Substitutions in a nanobody against a tetratricopeptide repeat protein

The target is a tetratricopeptide repeat protein from Actinomycetes: SAGNLGRAIPLFEQTLTDRVRVLGADHPDTLNSRNNLAGAYESAGNLGRAIPLYEQTLTDTERVLGSGHPIIAVLRANLERARSTSDPNAG

The starting nanobody, numbered sequentially along its chain: EVKLVESGGGLVQPGGSLRLSCAASGGSLGTHGSGWYRQTPGKQRDLVADIMVAGLRLYGDSVKGRFTISRDNTKNTVYLQMNSLKPEDTAVYYCARDGIDEEDPGGEEYYYWGQGTQVTVSS

A model of the two together, with the target as the first chain:
Amino acid sequence: SAGNLGRAIPLFEQTLTDRVRVLGADHPDTLNSRNNLAGAYESAGNLGRAIPLYEQTLTDTERVLGSGHPIIAVLRANLERARSTSDPNAG
Amino acid sequence: EVKLVESGGGLVQPGGSLRLSCAASGGSLGTHGSGWYRQTPGKQRDLVADIMVAGLRLYGDSVKGRFTISRDNTKNTVYLQMNSLKPEDTAVYYCARDGIDEEDPGGEEYYYWGQGTQVTVSS
Repeated sequence: SAGNLGRAIPLFEQTLTDRVRVLGADHPDTLNSRNNLAGAYESAGNLGRAIPLYEQTLTDTERVLGSGHPIIAVLRANLERARSTSDPNAG
Repeated sequence: EVKLVESGGGLVQPGGSLRLSCAASGGSLGTHGSGWYRQTPGKQRDLVADIMVAGLRLYGDSVKGRFTISRDNTKNTVYLQMNSLKPEDTAVYYCARDGIDEEDPGGEEYYYWGQGTQVTVSS
């Protein structure tokens, strides 16, 4: 099995790169790939990248797809979880 | 072995601009995340800016709108354009490149660091 999260992150990054090239930056599948990559960073303990990536993706998804899009609820839940895990005192 | 060499730091007045450069050798910046962190005495290194393999750019809250990160893969160099500098931007700025898929995956966000370059914003 792939017990090394470091190896998984490059694969998520490649997927995002391919989605941007093929589908464009604003495509829902591309935005979902950004969410997946943020999740991979979070699972690896890299909250310093995970949180800003969730935040930026949420902003872009709301702007492009609207606040009612199903990905929005997922992104909000992920961001809230990541913030709670990293530092309860962060404002 | 990846080596990172920063340049472009110095003394600048509030409101001024600086451009930092980080040239890499021994490994590609374009295949990994790379970026800039800064540190003041007695504090942990803070994220300033990060550019991902896919080109997406991430910024710390205190520099958003004032700093711009970019990467030139043909020169294996990452840049930080710093505008509207404030005294609180005074710090040692470190270039970093992750090593997530290296033999030692590490527990740290970044595995390779430069020596750092001092930026001082003072009148």

All structures and binding effects described here are computed predictions, not laboratory measurements.

Q: Trial 1 makes the substitution G33E in the binder's CDR1, where the glycine only grazes target R49. What does a glutamate do here?

A: It is predicted to be damaging, and the starting nanobody remains the parent sequence. No reliable binding arrangement emerges. Although its charge complements arginine, glutamate may need more room than this site offers.

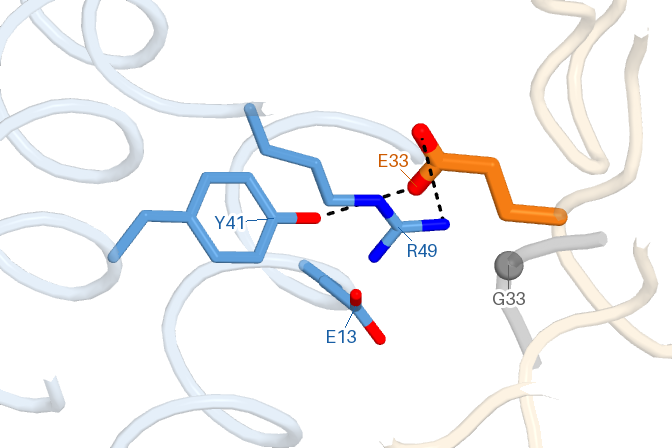
G33E with target E13, Y41 and R49, showing the old side chain in gray, the new one in orange and target residues in blue. These views use one predicted model apiece and draw its polar contacts as dashes; the text goes by what most predictions agree on, which may be fewer bonds.

Q: Trial 2 makes L56I in CDR2, where the leucine rests against target R34 and Q56. Does moving its branch point matter?

A: Predicted affinity increases, and L56I enters the parent sequence. The isoleucine keeps target R34 and trades Q56 for L16, while binder I100 leaves target G6. A more hydrophobic partner may account for the gain in this setting.

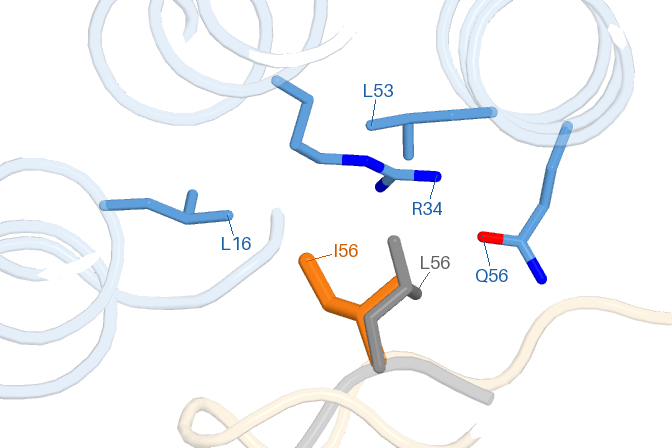
L56I with target L16, R34, L53 and Q56.

Q: Trial 3 makes D98N+D104L+E109D in CDR3. Binder D98 forms a salt bridge with target R49 but lies near the like-charged target E13; the other two have no steady contact. What follows?

A: The modelled interaction gets weaker, so the set is dropped. The binder cannot be placed with confidence. Removing a charge that pairs with target R49 is a plausible cause, though the effects cannot be separated.

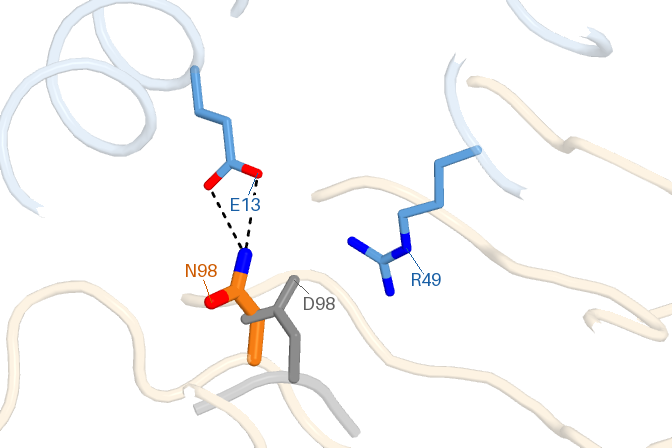
D98N with target E13 and R49.

Q: Trial 4 makes D50E in CDR2. This aspartate also forms a salt bridge with target R49. How does a longer acid fare?

A: It is predicted to destabilize the complex, and D50 stays. No dependable placement is found. Since the charge is unchanged, the reach of the side chain probably matters.

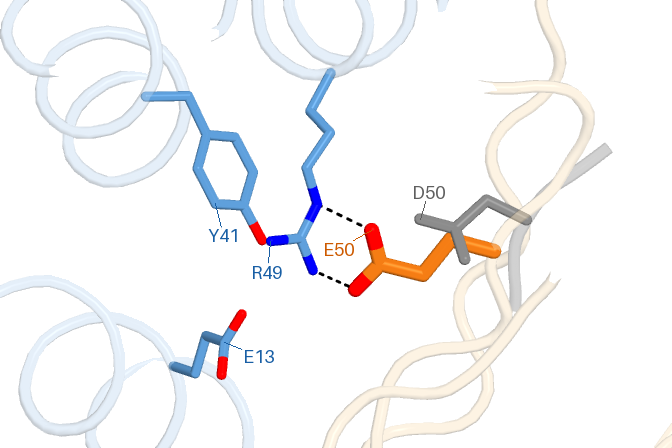
D50E with target E13, Y41 and R49.

Q: Trial 5 makes L58V+G106D. In CDR2, L58 lies against target P52, L53 and Q56, while G106 in CDR3 has no regular partner. What is the effect?

A: The pair is predicted to be advantageous and is carried forward. V58 retains only target P52, and D106 brushes target A2 and G3. Binder M52 exchanges target L37 for R49, V53 meets target E13, and binder D61 no longer sits near target E55. Relief of that repulsion may contribute, but neither substitution can be credited alone.

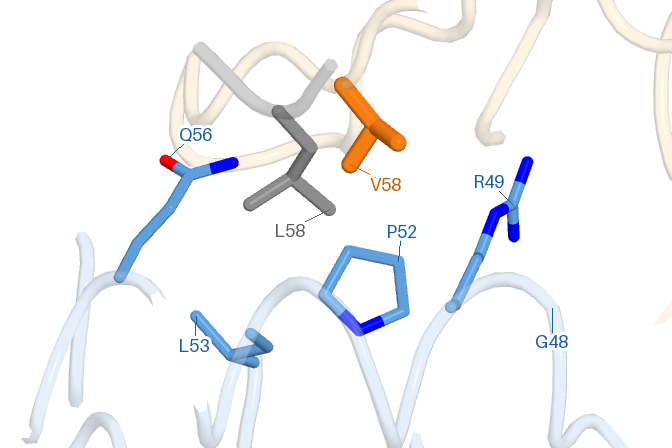
L58V with target G48, R49, P52, L53 and Q56.

Q: Trial 6 makes M52I+V53A+V58L in CDR2. M52 touches target R49 and L53, V53 touches target E13, and V58 touches target P52. How does the complex respond?

A: The modelled interaction gets much stronger, and all three join the parent sequence. The binder shifts: I52 adds target Y41, A53 keeps target E13, and L58 spans target R49, P52 and L53. Framework L47 meets target G48, framework K64 forms a salt bridge with target E55, and Y111 in CDR3 hydrogen-bonds to target N46. Together, the reshaped nonpolar side chains seem to let the binder settle more fully against the helices.

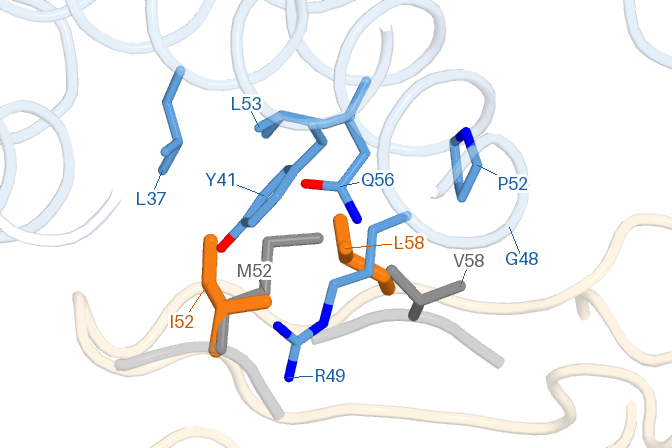
M52I and V58L with target L37, Y41, G48, R49, P52, L53 and Q56.

Q: Trial 7 makes Y59M+D106Q. Y59 in CDR2 skims target P52, and D106 now skims target R7. What changes?

A: Predicted affinity is about the same, and the parent sequence stands. M59 still skims target P52, while Q106 has no steady contact. Both positions appear peripheral.

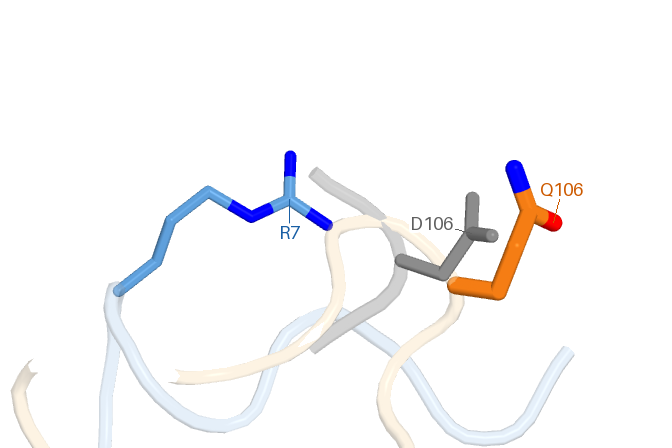
D106Q with target R7.

Q: Trial 8 makes A54T in CDR2, where the alanine sits against target L16. What does a slightly larger, polar residue do?

A: It is predicted to be tolerated, with no clear gain, and is not kept. T54 touches target E13 as well as L16, and binder I100 regains target G6. These extra contacts apparently add little.

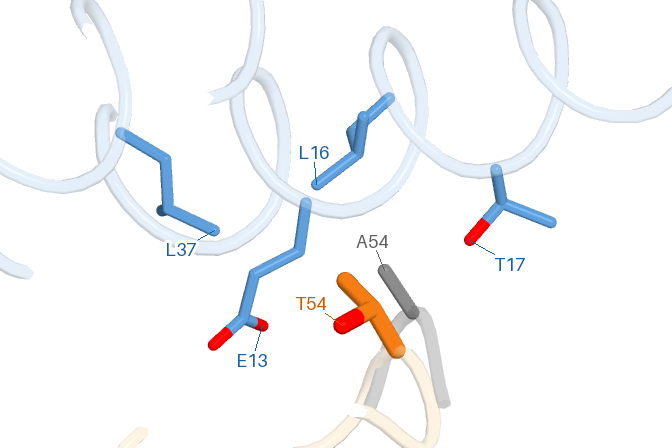
A54T with target E13, L16, T17 and L37.

Q: Trial 9 makes A54M+D98Y. A54 contacts target L16, and D98 pairs with target R49 near target E13. How do two bulkier residues fare?

A: Predicted affinity decreases sharply, and both are discarded. M54 reaches target T17 and V20 instead, and Y98 lies against target R49 without a salt bridge. Binder H32 gains hydrogen bonds to target E13 and R49, but I56 loses target L53. The missing charge pair may outweigh the gains, and methionine's bulk could also contribute.

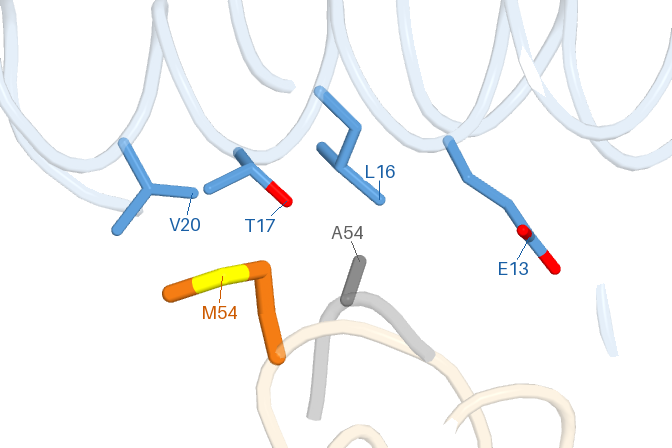
A54M with target E13, L16, T17 and V20.

Q: Trial 10 makes I100D+E103D in CDR3. I100 leans on target I9 and P10, while E103 has no lasting contact. What comes of two aspartates?

A: They are predicted to stabilize the complex and become part of the parent sequence. Neither touches the target steadily, and target R49 gains binder L47 as a neighbour while losing Y111. The contacts do not explain this improvement.

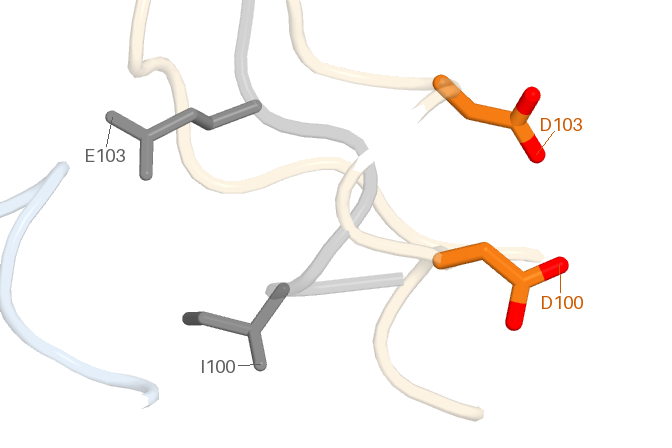
I100D and E103D, with the old binder overlaid on the new pose and no target residue near enough to draw.

Q: Trial 11 makes D50N+R57G+D106G. D50 pairs with target R49, R57 in CDR2 makes a backbone hydrogen bond to target Q56, and D106 grazes target R7. What results?

A: The set is predicted to be severely damaging and is dropped. N50 touches target R49 without a salt bridge, G57 keeps the backbone bond, and G106 has no steady partner. The binder shifts, and I52 loses target Y41, R49 and L53. The charge at position 50 may hold CDR2 in place, although the glycines could also loosen their loops.

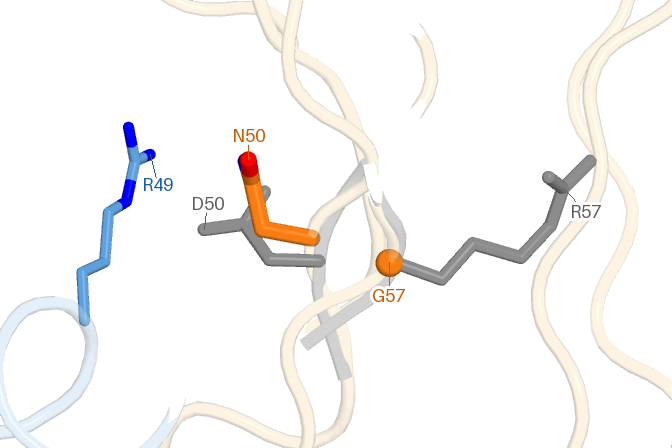
D50N and R57G with target R49.

Q: Trial 12 makes L58F+E109H. L58 covers target R49, P52 and L53, and E109 by now touches target I9 and forms a salt bridge with target R49. What happens with rings at both sites?

A: The modelled interaction gets much weaker, leaving the parent sequence unchanged. F58 keeps the same partners, but H109 disengages. Binder L47 loses target G48 and R49, and I52 loses target L53. The lost salt bridge, crowding by phenylalanine, or both could be responsible.

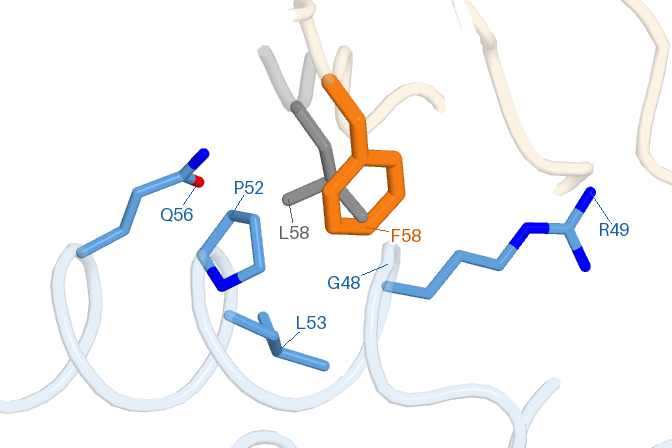
L58F with target G48, R49, P52, L53 and Q56.

Q: Trial 13 makes G33F+Y59F+D101N. G33 and Y59 lightly touch target R49 and P52 respectively, and D101 in CDR3 rests on target P10. How does this combination do?

A: It is predicted to destabilize the complex greatly and is not adopted. F33 presses against target E13 and R49, F59 still grazes target P52, and N101 loses steady contact. The binder shifts, separating D98 from its salt bridge with target R49 and I52 from target Y41. As with G33E, bulk at position 33 may intrude around the arginine, though this trial does not isolate it.

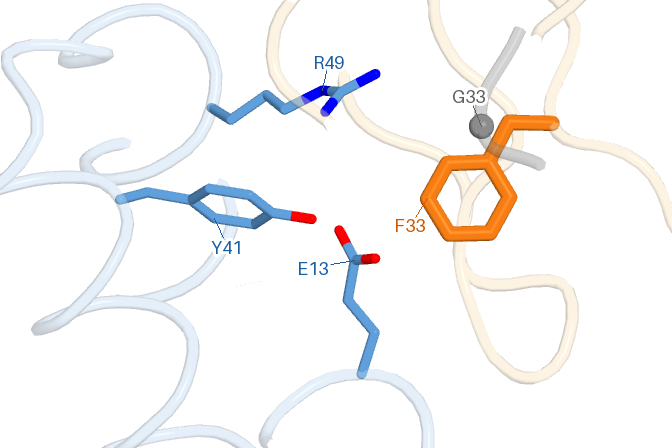
G33F with target E13, Y41 and R49.

Q: Trial 14 makes I52Y+L58V. Both binder residues contact target R49 and L53, with I52 also reaching target Y41 and L58 target P52. What if one grows while the other shrinks?

A: Predicted affinity decreases steeply, so I52 and L58 remain. No trustworthy arrangement is obtained. Valine at 58 appeared in a favorable pair earlier, which casts suspicion on the large tyrosine, but the surrounding sequence has since changed.

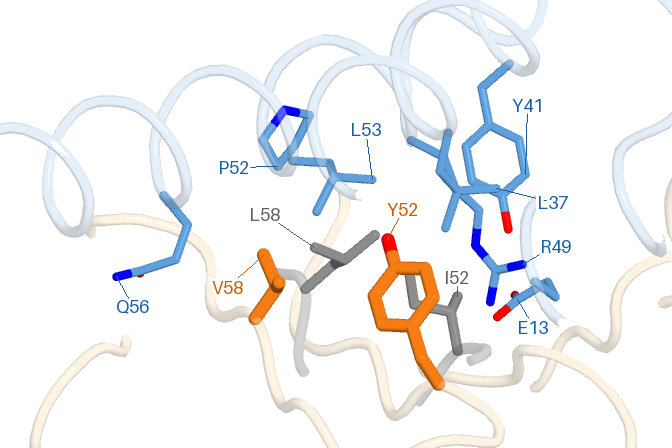
I52Y and L58V with target E13, L37, Y41, R49, P52, L53 and Q56.

Q: Trial 15 makes I56L+D101F. I56 now lies against target R34 and L53, and D101 against target P10. What is the outcome?

A: The pair is predicted to be tolerated, with no clear change, and the parent sequence stands. L56 keeps only target R34, F101 stays on target P10, and binder I52 loses target Y41. Isoleucine's earlier advantage may depend on its setting, or phenylalanine may offset its loss.

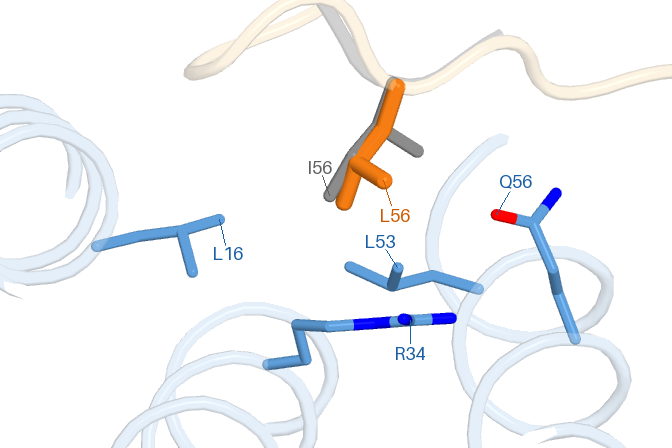
I56L with target L16, R34, L53 and Q56.

Q: Trial 16 makes R57S+D98I. R57 has its backbone hydrogen bond to target Q56, and D98 is attracted to target R49 while lying near the acidic target E13. What does removing both binder charges do?

A: The modelled interaction gets far weaker, and neither substitution is kept. S57 preserves the backbone bond, and I98 touches target R49 without a salt bridge. That arginine loses binder L47 and I52 and gains Y111. Every set that removes D98 has fared worse, suggesting that its salt bridge outweighs the nearby repulsion.

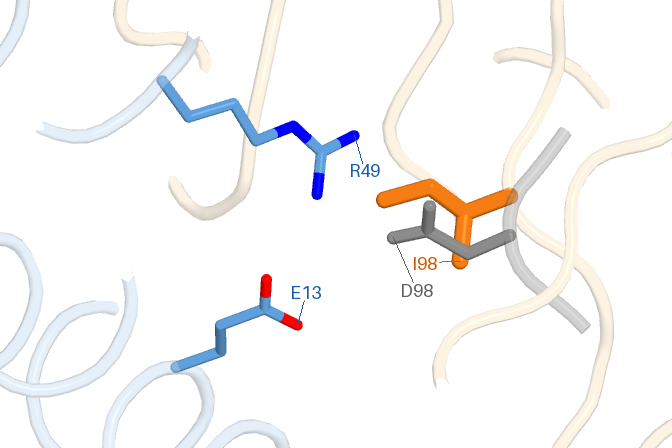
D98I with target E13 and R49.

Q: Trial 17 makes D50T+G107A. D50 pairs with target R49, and G107 in CDR3 brushes target G6 and R7. How do these small replacements fare?

A: They are predicted to be damaging and are set aside. T50 hardly reaches target R49, and A107 has no steady contact. Binder I52 loses target Y41 and L53, and A54 loses target V20. The resemblance to trial 11 suggests again that D50 positions CDR2, although G107A may share the blame.

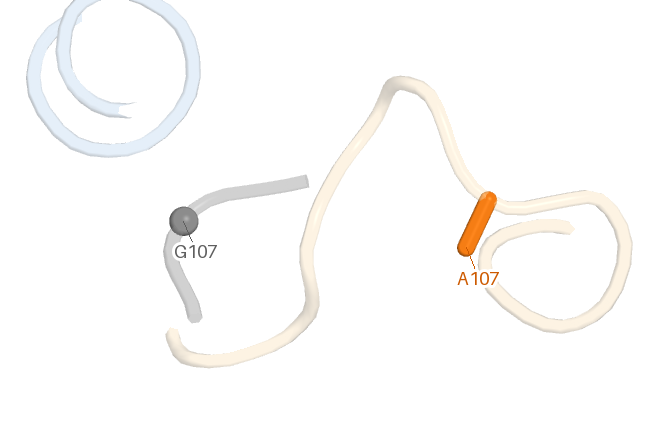
G107A, with the old binder overlaid on the new pose and no target residue near enough to draw.

The best design overall comes from trial 10. It carries M52I+V53A+L56I+I100D+E103D+G106D, and its predicted interaction is far stronger than that of the starting nanobody.

Its sequence is: EVKLVESGGGLVQPGGSLRLSCAASGGSLGTHGSGWYRQTPGKQRDLVADIIAAGIRLYGDSVKGRFTISRDNTKNTVYLQMNSLKPEDTAVYYCARDGDDEDDPDGEEYYYWGQGTQVTVSS

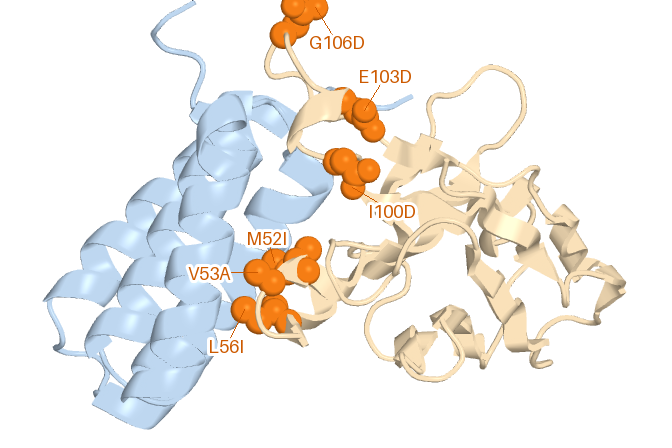
The whole final complex, with the target in pale blue, the binder in pale orange and side chains that differ from the start as orange spheres.

Above all, the predictions favor a binder that surrounds target R49 with acidic side chains, here D50, D98 and E109. Position 50 appears to need aspartate specifically, since even glutamate is predicted to be damaging. The evidence for positions 98 and 109 comes only from combined substitutions.

They also favor medium-sized aliphatic residues in CDR2: I52 against target Y41, R49 and L53, I56 against target R34 and L53, and L58 against target R49, P52 and L53. Alanines at binder positions 53 and 54 suffice to meet target E13, L16 and V20. Further support comes from L47 against target G48 and R49, K64 pairing with target E55, and Y111 bonding to target N46. The backbone bond from position 57 to target Q56 persists with each side chain tried.

The predictions argue against neutralizing the acids around target R49, replacing binder G33 with something large and, less certainly, putting aromatic rings at binder positions 52 or 58. Binder positions 59, 100, 101 and 106 appear more forgiving.